Interviewer: The target is a histidine kinase from Rhodobacterales.

Its sequence: MIDWNQVDELRSDMGDAFGEVVEVFLQEVDDALLRLSQQEVGPDMAADLHFLKGAALNLGFSSFAALCAEGETLANDGRAEQINLARVLGSYRDSRDAFLSGLARRAA

The starting minibinder: PPLTEEERMAEIRKVFKEELEKGRQRKVREAIREAEREGESVEEAVEREVEAFAQRTGFVLRTVFPTPEEAMAFLRAIAAEVLANYLA

A model of the two together, with the target as the first chain:
Amino acid sequence: MIDWNQVDELRSDMGDAFGEVVEVFLQEVDDALLRLSQQEVGPDMAADLHFLKGAALNLGFSSFAALCAEGETLANDGRAEQINLARVLGSYRDSRDAFLSGLARRAA
Amino acid sequence: PPLTEEERMAEIRKVFKEELEKGRQRKVREAIREAEREGESVEEAVEREVEAFAQRTGFVLRTVFPTPEEAMAFLRAIAAEVLANYLA
């Protein structure tokens, strides 16, 4: 699910640079998720999940952000083995597809 | 010739900073106008808008500035300039 009010506010804030913000966001999230999938399960996952949560909130990826927040809490609480990384990755993929489709519709 | 990744990111940071400045100026002016309509302190409204803007643009600020302190100094400097022009 995408919070389109947040997306519109960021687009308003960033003007003509919004497209570049999206490109950097998608690249950095891809990079962080790759690191997360290659990491040993443990508290060190919290740093990438914290970054993902903050970036996701800024770009309106509200459902993905909630899963990242849940994972961050689990990692910080010593319960990293309970993090459902497959669900986190799937939520990102679904959110990204909805976001890019929605952007294309809103630009038309 | 094609830009290196470092050159590309430097150009992106420059563009982000320019648009952050424009967006910040616009939002501070809007905050001032709203405070006037509501009979509210302009200075307090501008401070609340600085905090809100920083939260909304945190990802972009992190891309542009090496520290949160530099990011906030940038945003506050712009707010101070707009407020000074309003008071002049």

Designer: All structures and binding effects here are predictions and may be mistaken.

Interviewer: What does the first round, Leu20→Phe/Thr57→Ser/Thr63→Tyr in the binder, do?

Designer: Predicted affinity falls sharply. Originally, Leu20 rests on target Met14, Thr57 rests on target Asp13, and Thr63 grazes target Val24 and Glu28. The variant has no reliable placement, and no single mutation can be blamed. The starting design remains the template, which changes only when a round improves on it.

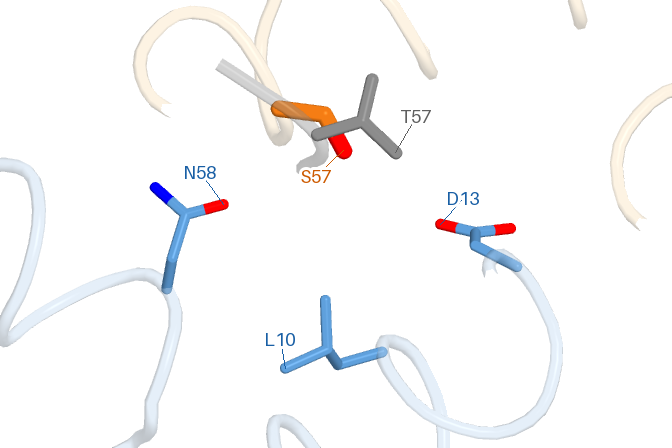
Thr57→Ser near target Leu10, Asp13 and Asn58, with the old side chain gray, the new one orange and target residues blue. In every panel, a dashed line is a polar contact in that particular model; the discussion ignores those that don't recur across predictions.

Interviewer: And Arg8→Leu/Phe53→Trp/Arg56→Pro?

Designer: It is predicted to bind far worse, with no dependable bound structure. Arg8 loses the charge that pairs with target Glu23, and Arg56 the charge that pairs with target Asp13, where Phe53 also leans. Proline may additionally distort the binder's second helix.

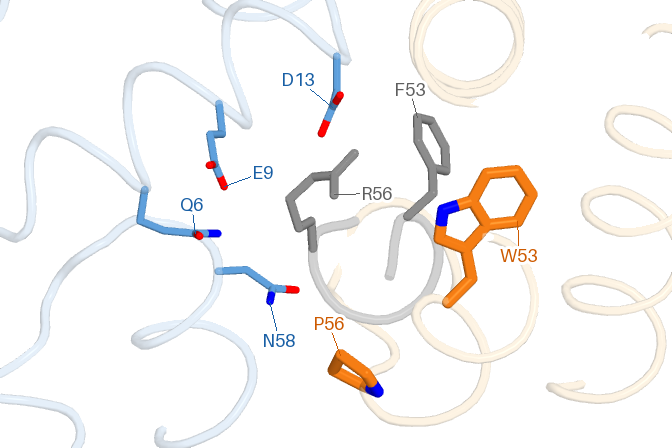
Arg56→Pro/Phe53→Trp overlaid on the template's pose, with target Gln6, Glu9, Asp13 and Asn58.

Interviewer: What about Phe59→Trp alone?

Designer: That is expected to reduce affinity greatly. From the second helix, Phe59 nestles among target Val21, Val24, Phe25, Glu28, Phe51, Ala55 and Asn58. The variant cannot be placed reliably, perhaps because tryptophan is too bulky for this largely hydrophobic pocket.

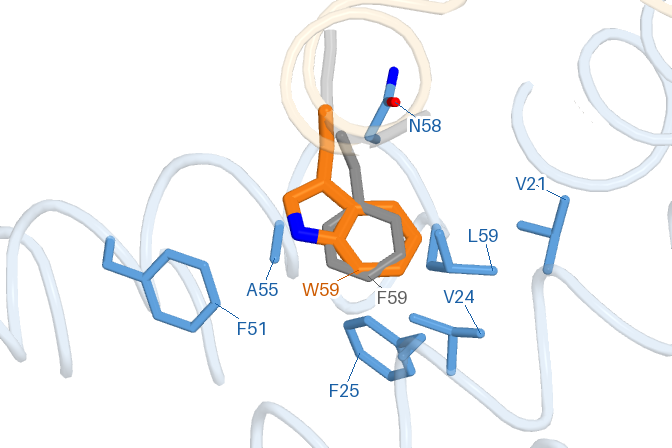
Phe59→Trp among target Val21, Val24, Phe25, Phe51, Ala55, Asn58 and Leu59.

Interviewer: How does Gln55→Glu fare?

Designer: Predicted affinity is about unchanged, so Gln55 stays. Both versions hydrogen-bond to target Asn58 through their backbone, which probably explains why the swap matters little.

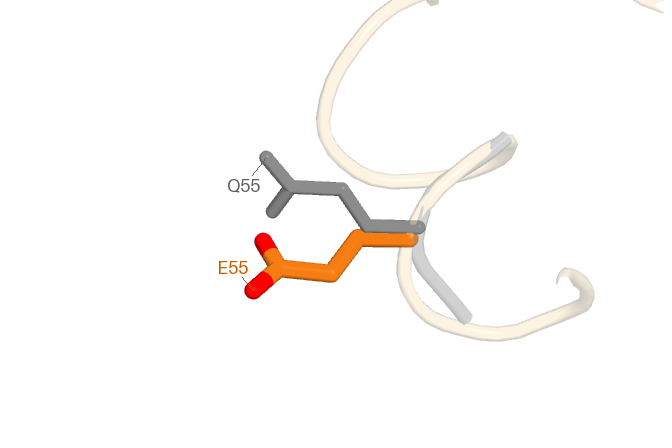
Gln55→Glu, with no target residue near enough to draw.

Interviewer: What happens with Val15→Lys/Ala54→Gly/Leu87→Arg?

Designer: Predicted affinity rises, and all three enter the template. Val15, in the first helix, only brushes target Ala17. Lys15 lies against target Asp16, Ala17 and Glu20, hydrogen-bonding to the Asp16 backbone and forming a salt bridge with Glu20. Binder Ile12 also gains contact with that glutamate. Positions 54 and 87 make no steady contact, so a positive charge on this acidic patch is the likeliest cause, though it isn't isolated.

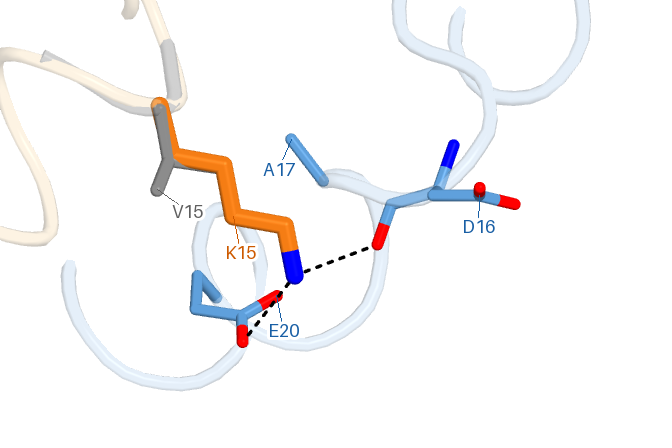
Val15→Lys beside target Asp16, Ala17 and Glu20.

Interviewer: And Ile12→Glu/Phe16→Tyr/Glu19→Arg?

Designer: This is predicted to impair binding severely, leaving the placement uncertain. In the template, Ile12 touches target Glu20 and Val24, Phe16 covers target Met14, Ala17, Glu20, Val21 and Val24, and Glu19 meets target Met14 and Ala17. An acid beside target Glu20, or a buried hydroxyl, may outweigh any relief of repulsion between Glu19 and target Asp16.

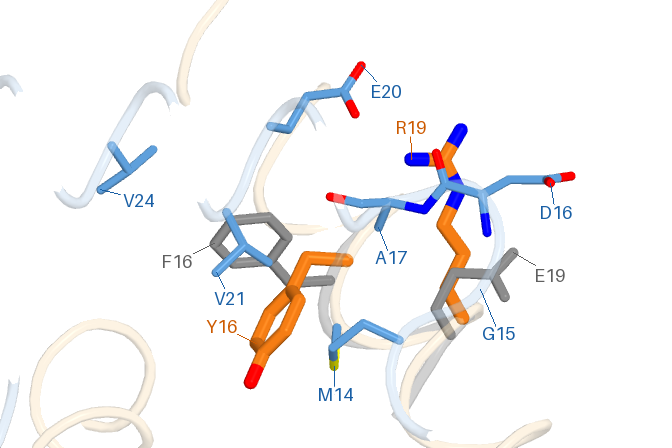
Phe16→Tyr/Glu19→Arg overlaid on the template's pose, with target Met14, Asp16, Ala17, Glu20, Val21 and Val24.

Interviewer: What comes of Arg8→Leu/Lys27→Leu?

Designer: Predicted affinity drops steeply, and no convincing complex emerges. These first-helix residues form salt bridges with target Glu23 and Asp13, respectively. Leucine can form neither, which suggests that at least one of those pairings matters.

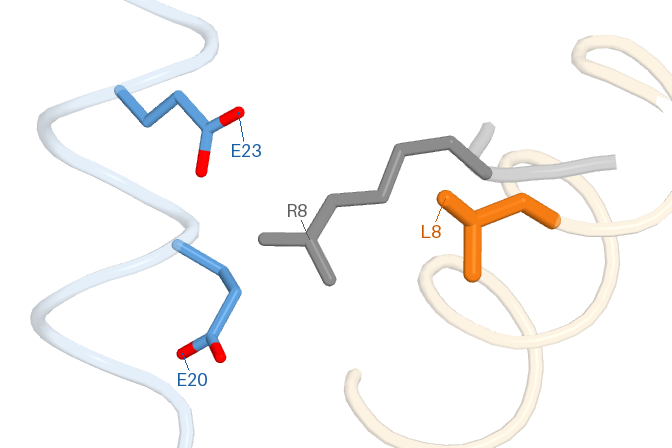
Arg8→Leu overlaid on the template's pose, with target Glu20 and Glu23.

Interviewer: What about Val50→Ala?

Designer: It is predicted to improve binding and joins the template. Neither side chain at this second-helix position steadily touches the target, so the contacts don't explain the gain.

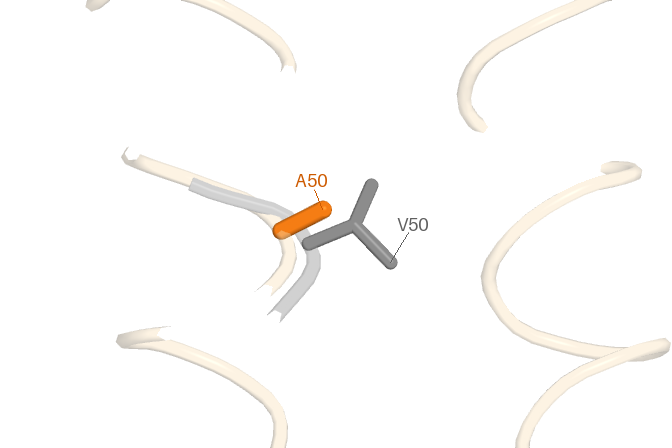
Val50→Ala, with no target residue near enough to draw.

Interviewer: How does Phe16→Asn/Phe53→Arg do?

Designer: The variant is predicted to bind much worse and has no trustworthy placement. It gives up the rings that lie on the target's Met14 to Val24 patch and against its Asp13. Small, polar asparagine probably covers that greasy patch poorly, though Arg53 may share the blame.

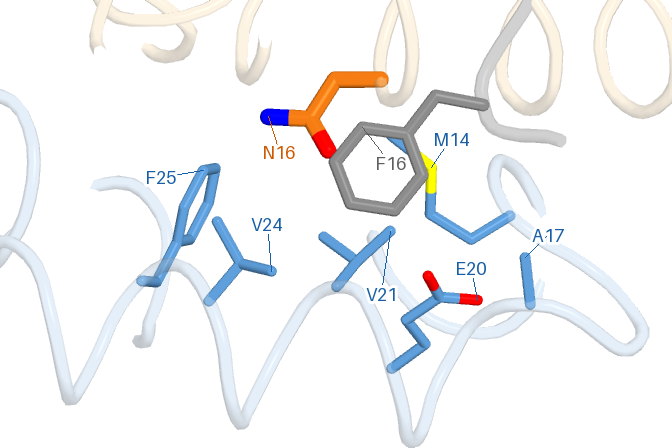
Phe16→Asn facing target Met14, Ala17, Glu20, Val21, Val24 and Phe25.

Interviewer: And Gly58→Gln?

Designer: Expected affinity falls a long way. Gly58 makes a backbone hydrogen bond to target Asn58, right beside binder Phe59, whereas the variant's contacts are uncertain. The site may lack room for a side chain, or need a backbone shape that glycine adopts easily.

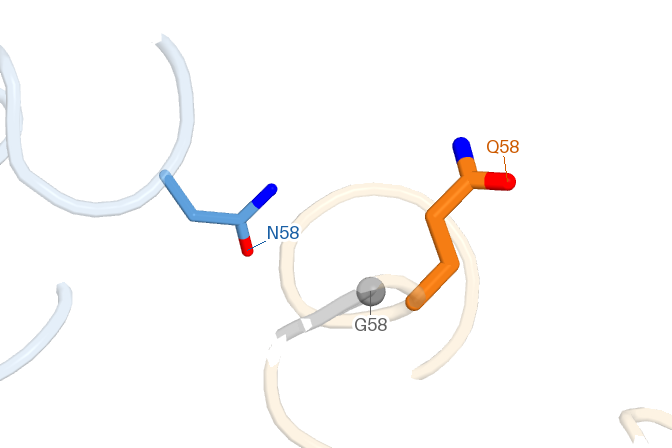
Gly58→Gln beside target Asn58.

Interviewer: What does Glu21→Val/Lys27→Arg do?

Designer: It is expected to enhance affinity, and both mutations carry forward. Lys27 pairs only with target Asp13, while arginine's broader charged group also reaches target Glu9. Binder Thr57 loses its contact with Asp13, and position 21 has no steady contact either way. The added bridge is a plausible cause, but Val21 could contribute.

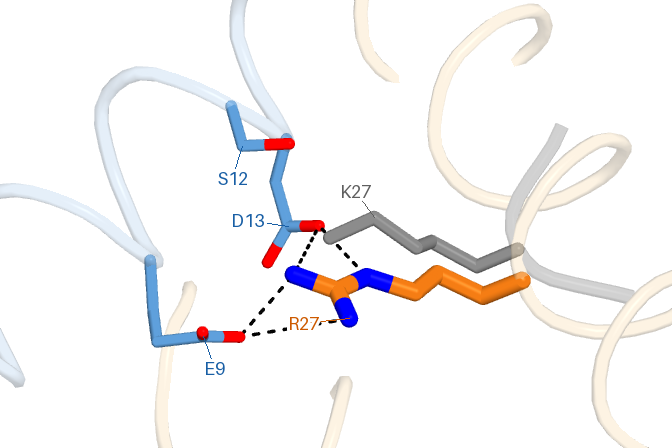
Lys27→Arg near target Glu9, Ser12 and Asp13.

Interviewer: And Pro1→Ser/Arg27→Lys?

Designer: Predicted affinity falls sharply, with no reliable complex. Pro1 has no steady target contact, so suspicion falls on losing arginine's reach across target Glu9 and Asp13. Yet earlier templates carry lysine, so the contacts don't explain the size of the fall.

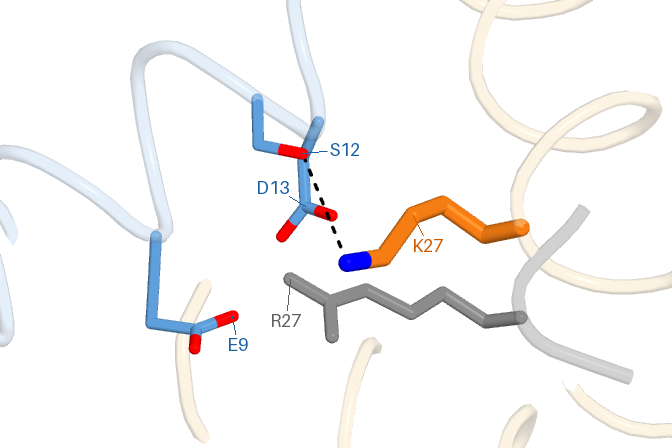
Arg27→Lys near target Glu9, Ser12 and Asp13.

Interviewer: What about Glu19→Asn/Arg27→Lys/Phe59→Tyr?

Designer: That is predicted to impair binding greatly, and the new contacts are unclear. It alters the residues facing the target's Met14 and Ala17, its Glu9 and Asp13, and its hydrophobic pocket. Burying tyrosine's hydroxyl could be costly, but the effects can't be separated.

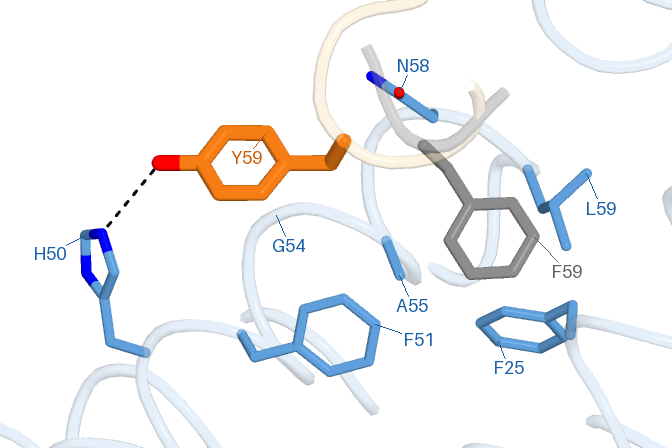
Phe59→Tyr among target Phe25, His50, Phe51, Ala55, Asn58 and Leu59.

Interviewer: How does Leu20→Gln/Phe59→Leu fare?

Designer: It is predicted to bind far worse, without a settled position on the target. Glutamine puts a polar group where Leu20 meets target Met14, and leucine probably fills the pocket less fully than Phe59. Either could be responsible.

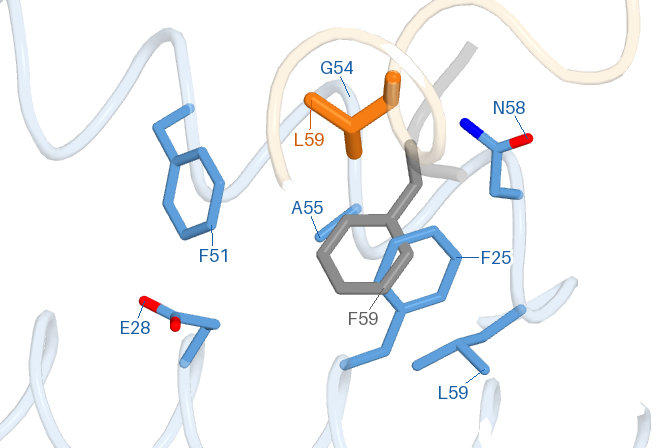
Phe59→Leu among target Phe25, Glu28, Phe51, Ala55, Asn58 and Leu59.

Interviewer: And Glu19→Val/Arg27→His/Thr63→Tyr?

Designer: Predicted affinity falls heavily. Val19 keeps the contacts with target Met14 and Ala17, but His27 offers only a hydrogen bond to target Asp13 in place of arginine's salt bridges. Tyr63 settles on target Val24, which Thr63 only skims, while binder Ile12 loses that valine and binder Thr57 regains Asp13. The lost charge pairing plausibly outweighs the new packing.

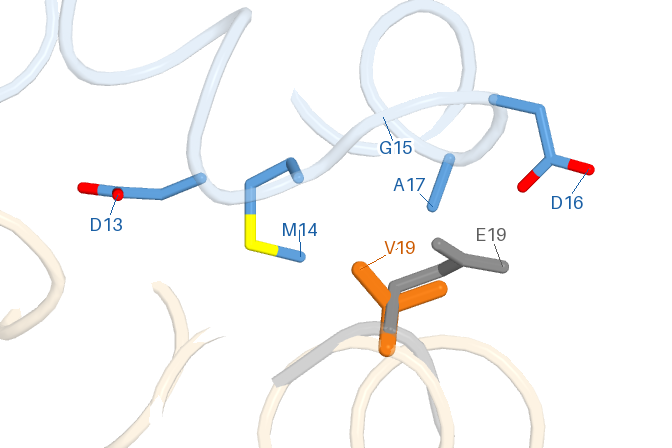
Glu19→Val beside target Asp13, Met14, Gly15, Asp16 and Ala17.

Interviewer: What happens with Glu30→Arg/Gln55→Glu?

Designer: Predicted binding stays about level, so neither is kept. Position 30 makes no steady target contact with either charge, and position 55 retains its backbone bond to target Asn58.

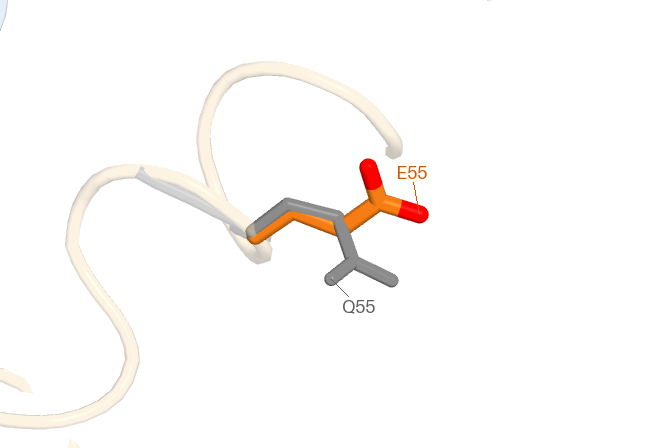
Gln55→Glu, with no target residue within drawing range.

Interviewer: What about Arg27→Lys/Arg48→Glu?

Designer: This is expected to reduce affinity. Lys27 holds target Asp13 but lets go of target Glu9, and binder Thr57 touches Asp13 again. Position 48 has no steady contact, so the missing bridge is the likelier cause.

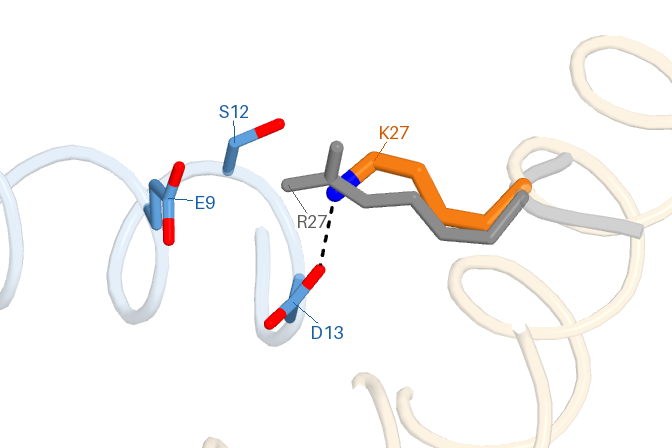
Arg27→Lys with target Glu9, Ser12 and Asp13.

Interviewer: And Arg27→Lys/Gln55→Glu?

Designer: It is predicted to bind much worse and can't be placed with confidence. Gln55→Glu is about neutral in earlier rounds, which points to losing arginine's pairing with target Glu9 and Asp13. The contacts don't explain why this fall exceeds the previous one.

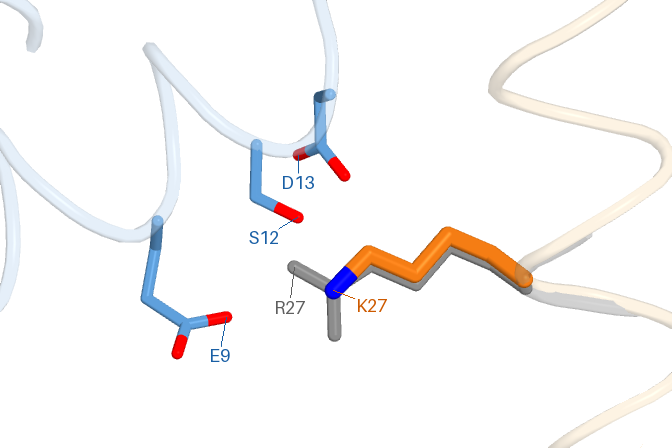
Arg27→Lys overlaid on the template's pose, with target Glu9, Ser12 and Asp13.

Interviewer: Which design comes out best overall?

Designer: The one carrying Val15→Lys/Glu21→Val/Lys27→Arg/Val50→Ala/Ala54→Gly/Leu87→Arg. It is predicted to bind far better than the start, with a confidently modelled interface.

Its sequence: PPLTEEERMAEIRKKFKEELVKGRQRRVREAIREAEREGESVEEAVEREAEAFGQRTGFVLRTVFPTPEEAMAFLRAIAAEVLANYRA

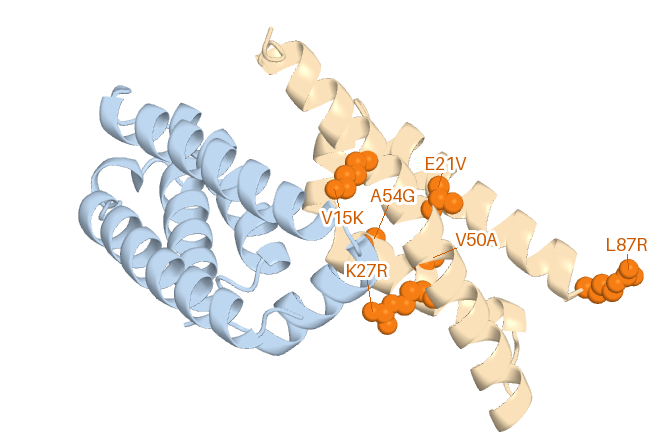
The final complex, with the target pale blue, the binder pale orange and side chains that differ from the start as orange spheres.

Interviewer: What does this target want from a binder?

Designer: The predictions favor a snug hydrophobic center bordered by positive charges. Binder Phe59 fills the pocket around target Phe25 and Phe51, and Gly58 bonds through its backbone to target Asn58. Single mutations support keeping both. Binder Ile12, Phe16, Leu20 and Val60 supply nonpolar cover for target Met14, Val21 and Val24, though the first three change only in combinations and Val60 is untested.

Around that center, the target's acids appear to want long, basic side chains: binder Arg8 for Glu23, Lys15 for Glu20, Arg56 for Asp13, and Arg27, in preference to lysine or histidine, for both Glu9 and Asp13. The predictions argue against resizing Phe59, adding a side chain at 58, making the center polar, or stripping those charges.